The target is a DUF4176 domain-containing protein from Eubacteriales, possibly just one domain of it. The site is a mix of loops and strands, with exposed hydrophobic side chains among many charged ones. The binder is an antibody Fv, numbered sequentially along each chain. All structures and outcomes here are computed predictions, not experimental measurements.

Target: MNRLLPVGSVVMLDLDIKEKVMIIGRLMKMTEEDGTIWDYCGCIIPQGLQNPEQIRLFNHKDIRRLLFVGYQDEEELGYSLALSEEKEKNK

Starting Fv: VH: QVQLKQSGPGLVQPSQSLSITCTVSGFSLTSFYIHWVRQSPGKGLEWLGVISSAGSPLYNTPFTSRLSINKDNSKSQVFFKMNSLQSNDTAIYYCARDFTGTIRMLAYWGQGTLVTVSA VL: DILLTQSPVILSVSPGERVSFSCRASQSIDKYLHWYQQRTNGSPRLLIKYAKRLVDGIPSRFSGSGSGTDFTLSINSVESEDIADYYCQQGDEYPLTFGAGTKLELK

The predicted pose of the binder on its target:
């Protein structure tokens, strides 16, 4: 899949550590100093984002299982395409 | 300030159990994973296992039958227990924190616990 | 399990020289390669994350490069405090694995 998953999608990053992560952001740079761009940031569920330390940063290749695809409408499809173009431009 | 402090050095008799407590400060165990790594002359640095922020452990395959990792979030403590030690288990044992649980790097390390299994 | 092969086993250099440490993975690990320094009687210390990202507080004489299977740690001007063992570690998949290390010593 060339497009990033929608915000609200739920994934697992390890099949043995069965932590469920909901995507809450895409193409994330946490600080300018770090400079690393992550495909996703997420929060663990059902807890949600209780504090900033509970953010999970990961890339699409790190997803081991997709449990739920987030809300999609025309606006999301357009935005997801724009993100994919931005990701390709920054390679 | 992030710190991981381990229980002191241990002398363990063959076939006995090893217990190490890693006490953390400067962060919450509900937010980070704690890994266990040992270092020996024969095997170098060897990853033993991890406990997730949610308390789910994952063990390296050779150790699954004799390793147990648990934690108490309210006490900021992670408990490492390994059974049936033999002389080749003599090593320095470390606890270490990763960054987000998906990055799989060991950003902060405890001081190490020297474990000697007597002959 | 992903095997990491470090070479050489020992590096002997004079102060001020540039030195490079090699780490080779048995399969592509993309950028998920991390470098550690361990001084005598010390715990490992994270130097470089994601092959080339310098950790805050690490001197700028350290740098990293590579991706896929071949990775290099470099010190552009070795100082006496850099005498230590250096390890690479892959974070692409569990179990986490380490190279056997390279010892840096001064002539």
């Amino acid at each position: 899949m060339n497009r990033l998953l929608p915000v609200g999608s739920v994934v697992m990053l390890d099949l043995d550590i069965k932590e469920k992560v909901m995507i809450i952001g895409r193409l994330m740079k946490m600080t300018e100093e770090d400079g690393t761009i992550w495909d996703y940031c997420g929060c663990i569920i059902p807890q949600g984002l209780q504090n900033p330390e509970q953010i999970r940063l990961f890339n699409h290749k790190d997803i081991r299982r997709l449990l739920f695809v987030g809300y999609q409408d025309e606006e999301e499809l357009g935005y997801s395409l724009a993100l994919s173009e931005e990701k390709e431009k920054n390679k | 300030q992030v710190q991981l402090k381990q229980s002191g050095p241990g002398l363990v008799q063959p076939s006995q159990s090893l217990s190490i407590t890693c006490t953390v400060s400067g962060f919450s165990l509900t937010s980070f994973y704690i890994h266990w790594v040992r270092q020996s002359p024969g095997k170098g640095l060897e990853w033993l296992g991890v406990i997730s922020s949610a308390g789910s452990p994952l063990y390296n395959t050779p150790f699954t039958s004799r390793l147990s990792i648990n934690k108490d979030n309210s006490k900021s403590q992670v408990f490492f227990k390994m059974n049936s030690l033999q002389s080749n288990d003599t090593a320095i044992y470390y606890c270490a924190r990763d960054f987000t649980g998906t990055i799989r790097m060991l950003a902060y390390w405890g001081q190490g616990t020297l474990v000697t299994v007597s002959a | 399990d992903i095997l990491l092969t470090q070479s050489p086993v020992i590096l002997s250099v004079s102060p001020g020289e540039r030195v490079s440490f090699s780490c080779r993975a048995s399969q592509s690990i993309d950028k998920y390669l991390h470098w550690y320094q361990q001084r005598t009687n010390g715990s490992p210390r994270l130097l470089i994350k994601y092959a080339k990202r310098l950790v805050d507080g690490i001197p700028s004489r350290f740098s990293g490069s590579g991706s896929g299977t071949d990775f290099t740690l470099s010190i552009n001007s070795v100082e006496s405090e850099d005498i230590a063992d250096y390890y690479c570690q892959q974070g692409d998949e569990y179990p986490l694995t380490f190279g056997a290390g390279t010892k840096l010593e001064l002539k």

Initially, the heavy chain meets the target around I17, E19, W38 and E53 to L57, while the light chain reaches D34, W38, N59 and K61. Each design is compared with its parent, the best design so far.

## Design 1

Heavy T100W/light R53T leaves predicted binding about unchanged. In CDR-H3, threonine only grazes the target, whereas tryptophan lies against target M30, E53 and I55 and hydrogen-bonds to the E53 backbone. In CDR-L2, light 53 loses its hydrogen bond to the target D34 backbone. The effects may cancel, and neither mutation is kept.

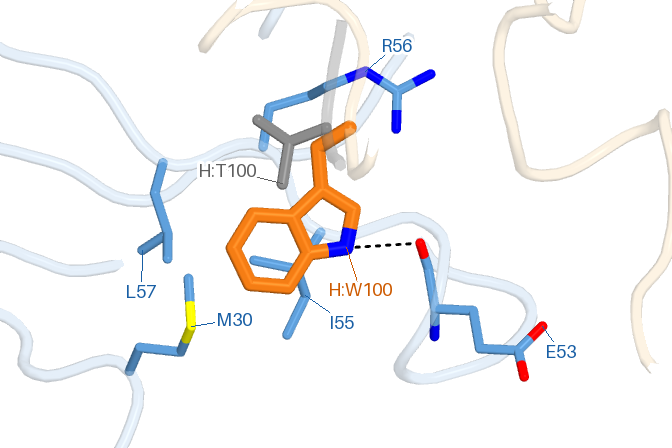
Heavy T100W beside target M30, E53 and I55, with the old side chain gray, the new one orange and target residues blue. Throughout, dashed lines are the polar contacts of just the one model drawn; only those that persist from model to model count as bonds in the text.

## Design 2

Heavy F99M scores level with the parent. Neither side chain makes a lasting target contact from this CDR-H3 position, which probably explains the tolerance, although the heavy S31 backbone loses its hydrogen bond to target R56. The parent stays.

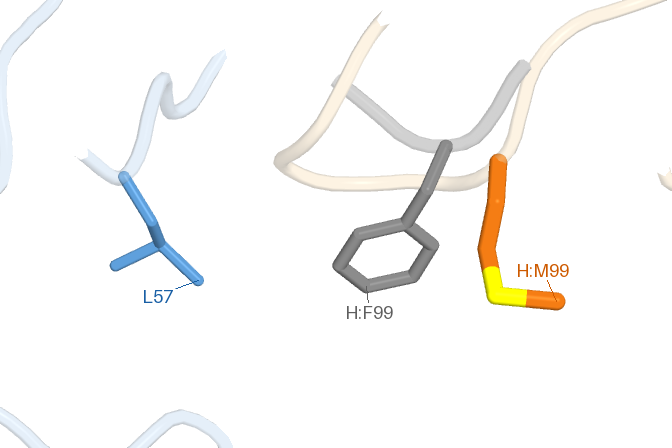
Heavy F99M near target L57.

## Design 3

Light D30N is predicted to weaken binding, and the complex cannot be placed reliably. This CDR-L1 aspartate only brushes target K61, but asparagine is nearly the same shape, so the missing negative charge is a plausible cause.

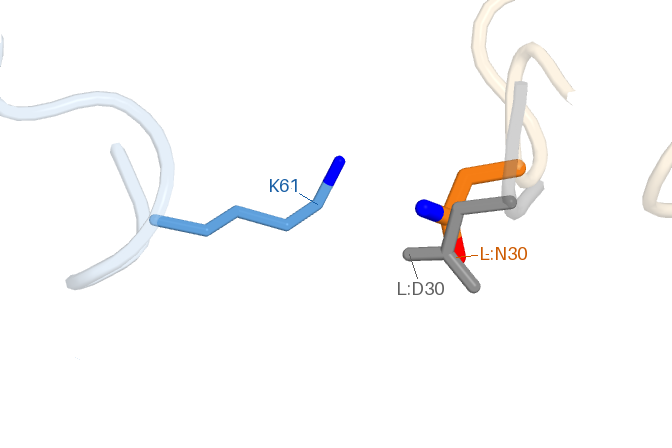
Light D30N near target K61.

## Design 4

Heavy L58V/I103Y gives a predicted loss. In the parent, heavy L58 in CDR-H2 rests against target D16 and I17, and heavy I103 in CDR-H3 against target W38. Valine may be too short or tyrosine too bulky, but the uncertain pose cannot tell us which.

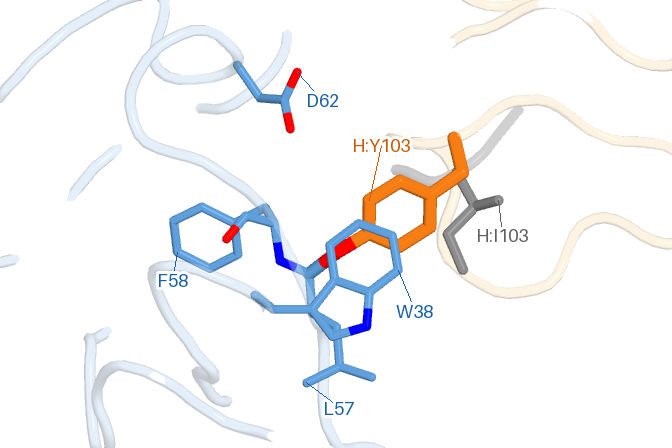
Heavy I103Y with target W38, L57, F58 and D62.

## Design 5

Heavy T100A/T102I/light Y32S scores below the parent, without a dependable pose. Heavy T100 makes little contact, but isoleucine removes the hydroxyl of heavy T102, which bonds to the target L57 backbone. Serine removes the CDR-L1 tyrosine that bonds to target N59 and touches K61. Either could matter.

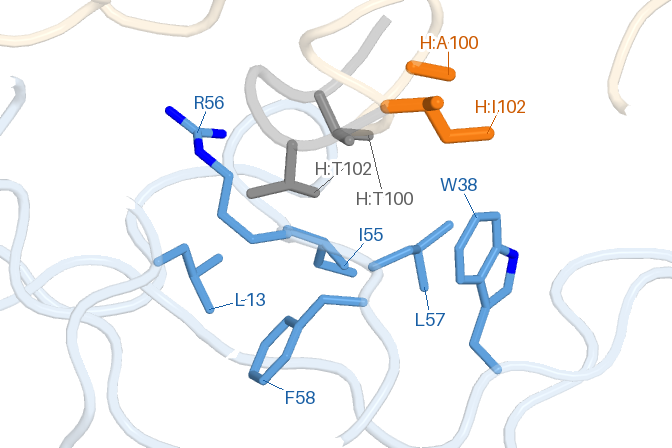
Heavy T102I/T100A laid onto the parent's pose, near target L13, W38 and L57.

## Design 6

With heavy T102A alone, predicted binding is reduced and the pose is again uncertain. Alanine cannot hydrogen-bond to the target L57 backbone and offers less surface to target L13. This suggests that a small nonpolar side chain is inadequate at this point in CDR-H3.

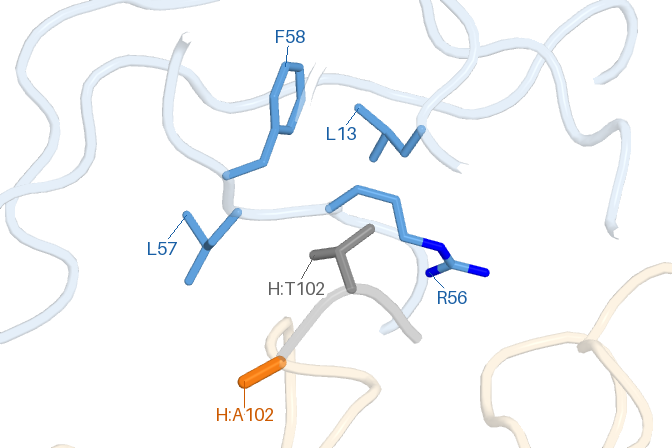
Heavy T102A laid onto the parent's pose, near target L13 and L57.

## Design 7

Heavy T100I/I103V makes no appreciable difference to predicted binding. Isoleucine at heavy 100 gains contact with target M30 and L57, while the shorter valine at heavy 103 no longer reaches target W38. This looks like one hydrophobic contact traded for another, and the parent stays.

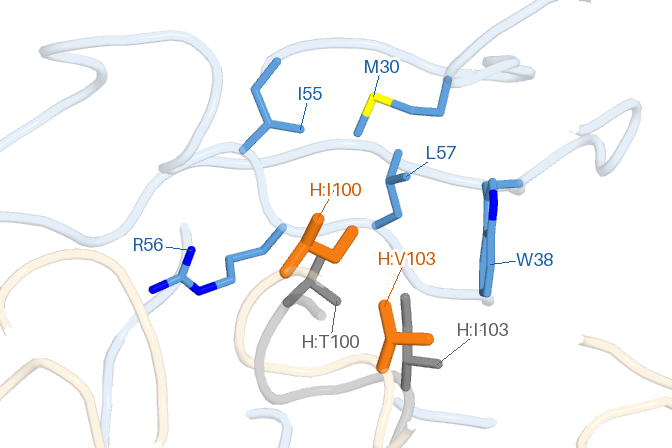
Heavy T100I/I103V with target M30, W38 and L57.

## Design 8

Heavy S52Y/light Y50S brings a large predicted loss, leaving no trustworthy pose. Heavy S52 in CDR-H2 just skims target I17, and a tyrosine may not fit there. Meanwhile, light 50 in CDR-L2 gives up the ring that sits against target W38. The two effects cannot be separated.

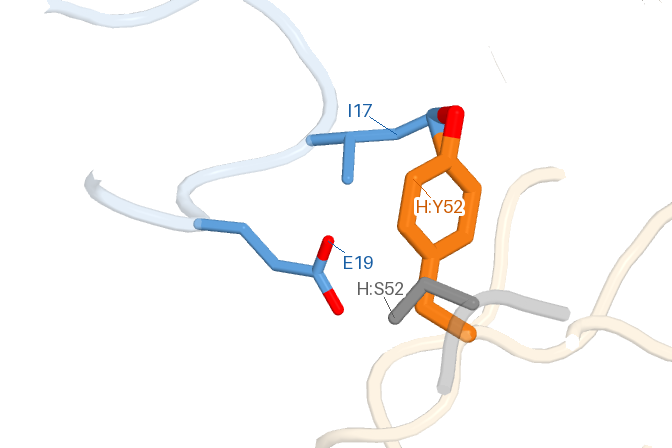
Heavy S52Y near target I17 and E19.

## Design 9

Heavy T30I/S53D/L58E scores far below the parent. Heavy T30 in CDR-H1 hardly meets target Q54, but heavy S53 hydrogen-bonds to target E19 and R56, and heavy L58 covers target D16 and I17. The mutations put acids beside both E19 and D16. Repulsion is a reasonable guess, though the pose is too uncertain to confirm it.

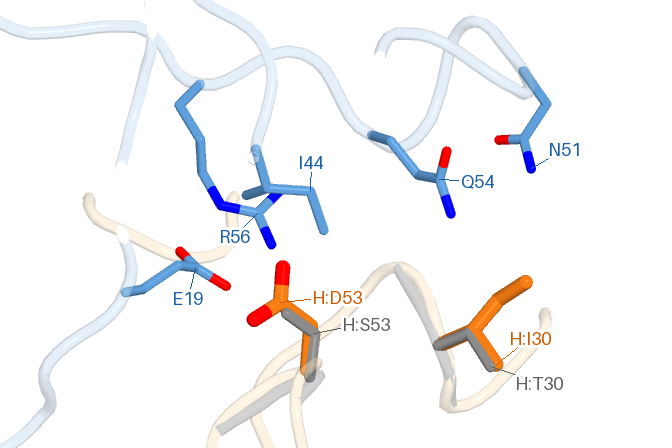
Heavy S53D/T30I laid onto the parent's pose, near target E19, Q54 and R56.

## Design 10

Heavy T100W/M105L/light R53T is predicted to strengthen binding and becomes the parent. The tryptophan's broad ring meets target M30 and E53, and the residue hydrogen-bonds to the target P52 backbone. Light T53 bonds to target T36, replacing the arginine's bond to D34.

Only heavy M105L distinguishes this from design 1, yet neither side chain at that CDR-H3 position steadily touches the target. Leucine may help indirectly, by settling the loop so that the other mutations pay off.

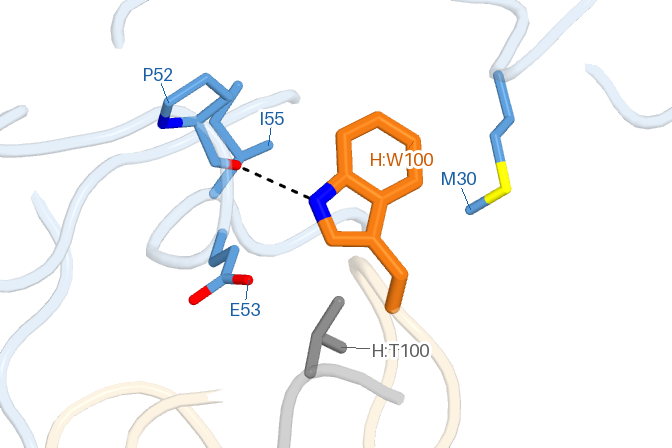
Heavy T100W near target M30, P52 and E53, with the old binder laid onto the new pose.

## Design 11

Heavy F32N/light D30W is predicted to diminish binding. In CDR-H1, asparagine loses the phenylalanine's contact with target E53. Light W30 still touches target K61, but without a complementary charge. The hydrogen bonds from heavy W100 and G101 to the backbone at target P52 and L57 also disappear, so the disturbance appears to spread into CDR-H3.

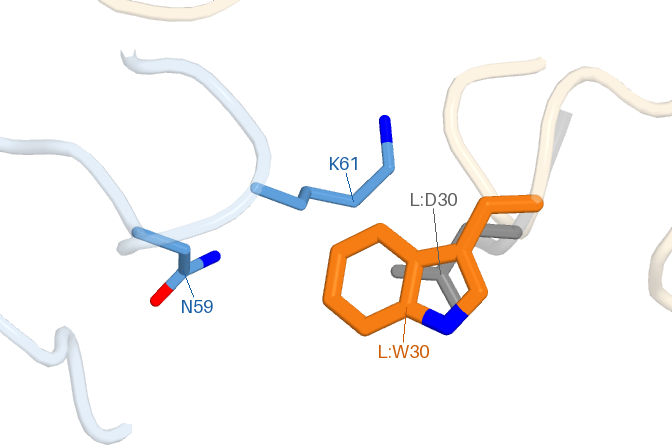
Light D30W with target N59 and K61.

## Design 12

Heavy A54D/light Y94W yields a predicted gain, and both mutations carry forward. Where alanine had no steady contact, heavy D54 in CDR-H2 touches target E19 and hydrogen-bonds to its backbone, which presumably offsets having two acids close together. Nearby, heavy S56 picks up target I17 and the K18 backbone.

In CDR-L3, tryptophan touches target D14 and I17 less than tyrosine did. Heavy R104 also moves its salt bridge from target D14 to D62. The new CDR-H2 bonds are an appealing explanation, but neither mutation is tested alone.

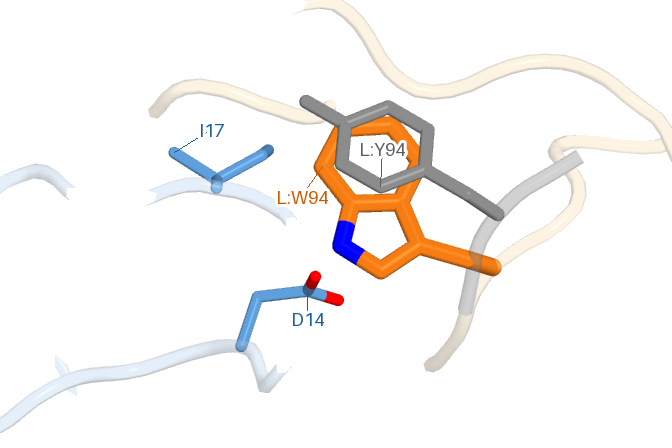
Light Y94W near target D14 and I17.

## Design 13

Predicted binding is improved by heavy P57A/L106P, giving a new parent. Heavy 57 in CDR-H2 only grazes target D16 before and after, heavy 106 in CDR-H3 makes no steady contact, and heavy S56 loses touch with target I17. The contacts do not explain the result; removing one proline and adding another may adjust the loop shapes.

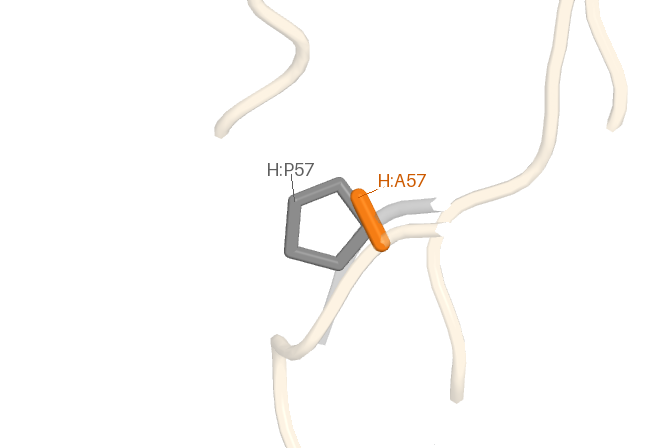
Heavy P57A, with no target residue close enough to draw.

## Design 14

Heavy L58G/light D30G scores below the parent. Glycine gives up the leucine's packing against target D16 and I17, and new contacts from heavy S52 to I17 and light W94 to target D14 apparently do not compensate. Light 30 has no steady contact in either form, although losing its charge near target K61 could still contribute.

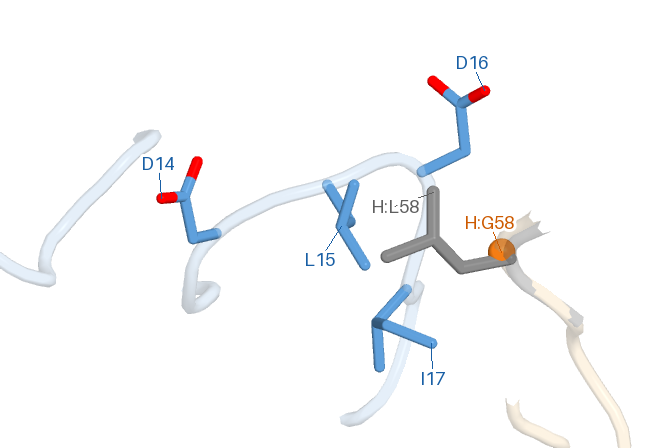
Heavy L58G beside target D14, L15, D16 and I17.

## Design 15

Heavy Y33H/S56K is predicted to weaken binding greatly. Heavy Y33 in CDR-H1 lies against target I17 and E19 and hydrogen-bonds to E19; the shorter histidine hardly reaches. Lysine at heavy 56 loses the serine's hold on target K18, itself positively charged. Heavy D54 also loses its backbone bond to E19 while staying near that acid. Much of this polar network is gone, and either mutation may be responsible.

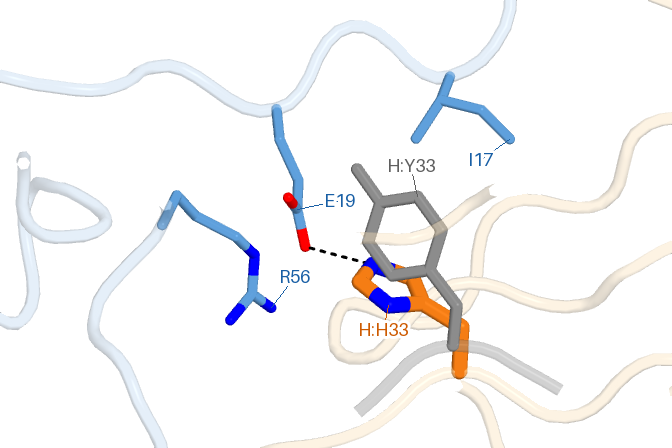
Heavy Y33H with target I17, E19 and R56.

## Design 16

Heavy T102N is predicted to boost binding and is kept. By now, the parent's threonine rests against target W38 and L57, whereas asparagine merely brushes W38. Light Y50 gains contact with target D34 as light K49 loses its salt bridge there. These contacts offer no clear explanation. Alongside the alanine and isoleucine designs, the result hints that heavy 102 prefers a polar side chain, though the parents differ.

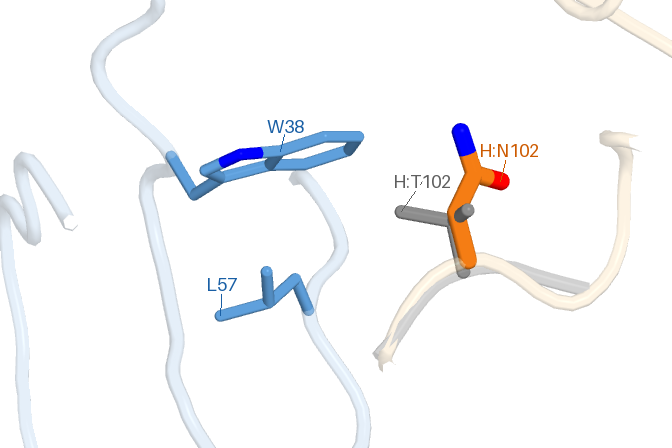
Heavy T102N near target W38 and L57.

## Design 17

With heavy S31Q/G101W, predicted binding is sharply reduced. In CDR-H1, heavy 31 shifts its contact from target E53 to Q54 but keeps its backbone bond to R56. Heavy W101 adds contact with target M30 and L57 and retains the backbone bond to L57, yet heavy W100 loses its bond to target P52. Adjacent tryptophans may crowd each other, although the glutamine could share the blame.

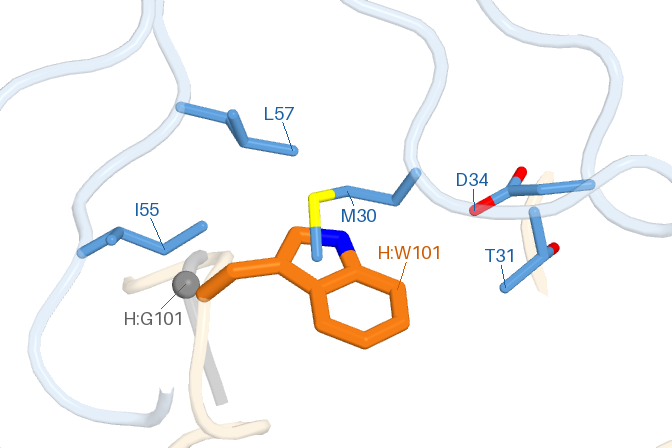
Heavy G101W with target M30, I55 and L57.

## Design 18

Heavy S56N produces a predicted loss. Asparagine touches target I17 and bonds to its backbone, in place of the serine's contacts with K18. Heavy D54 loses its bond to the target E19 backbone, leaving like charges close together, and heavy S31 loses its bond to target R56. The small serine seems to keep CDR-H2 better aligned.

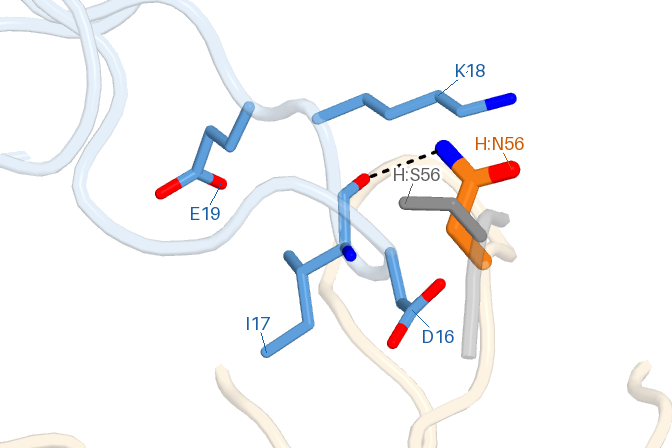
Heavy S56N beside target D16, I17, K18 and E19.

## What this target wants

Design 16 is the best overall, scoring far above the starting Fv with a confidently predicted interface. It carries heavy A54D/P57A/T100W/T102N/M105L/L106P and light R53T/Y94W.

Final Fv: VH: QVQLKQSGPGLVQPSQSLSITCTVSGFSLTSFYIHWVRQSPGKGLEWLGVISSDGSALYNTPFTSRLSINKDNSKSQVFFKMNSLQSNDTAIYYCARDFWGNIRLPAYWGQGTLVTVSA VL: DILLTQSPVILSVSPGERVSFSCRASQSIDKYLHWYQQRTNGSPRLLIKYAKTLVDGIPSRFSGSGSGTDFTLSINSVESEDIADYYCQQGDEWPLTFGAGTKLELK

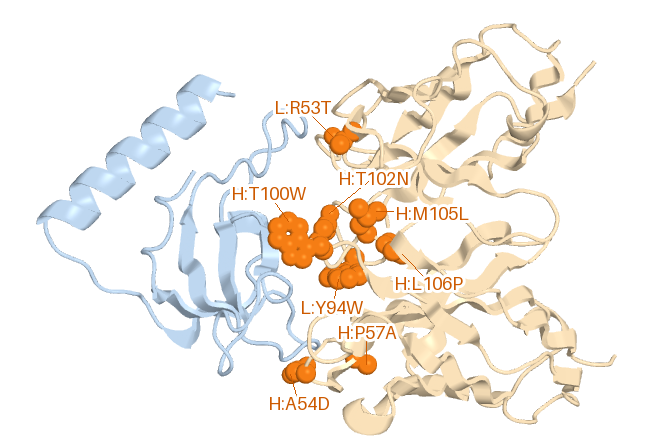
The final complex, with the target pale blue, the binder pale orange and side chains that differ from the start as orange spheres.

Around target K18, E19 and R56, the predictions favor a hydrogen-bond network built from tyrosine at heavy 33, small serines at heavy 53 and 56, and aspartate at heavy 54. Beside it, heavy 58 suits a leucine covering target I17, and heavy S31 and F32 meet target E53.

In CDR-H3, they favor tryptophan at heavy 100 against target M30, P52, E53 and I55, glycine at heavy 101 pairing with the target L57 backbone, and a polar asparagine at heavy 102. Heavy R104 forms a salt bridge with target D62. Heavy L105 and P106 belong to improved designs despite making no steady contact, so loop shape probably matters too.

On the light chain, the modelled interface relies on tyrosines at 32 and 50 against target W38, and on D92 pairing with target K61. Light D30 is also worth keeping.

The predictions argue against alanine at heavy 102, longer side chains at heavy 56 and neutralizing light 30. With less certainty, since these mutations come in combinations, avoid bulk at heavy 52 or 101, acids at heavy 53 or 58, and shrinking heavy L58 or the interface aromatics.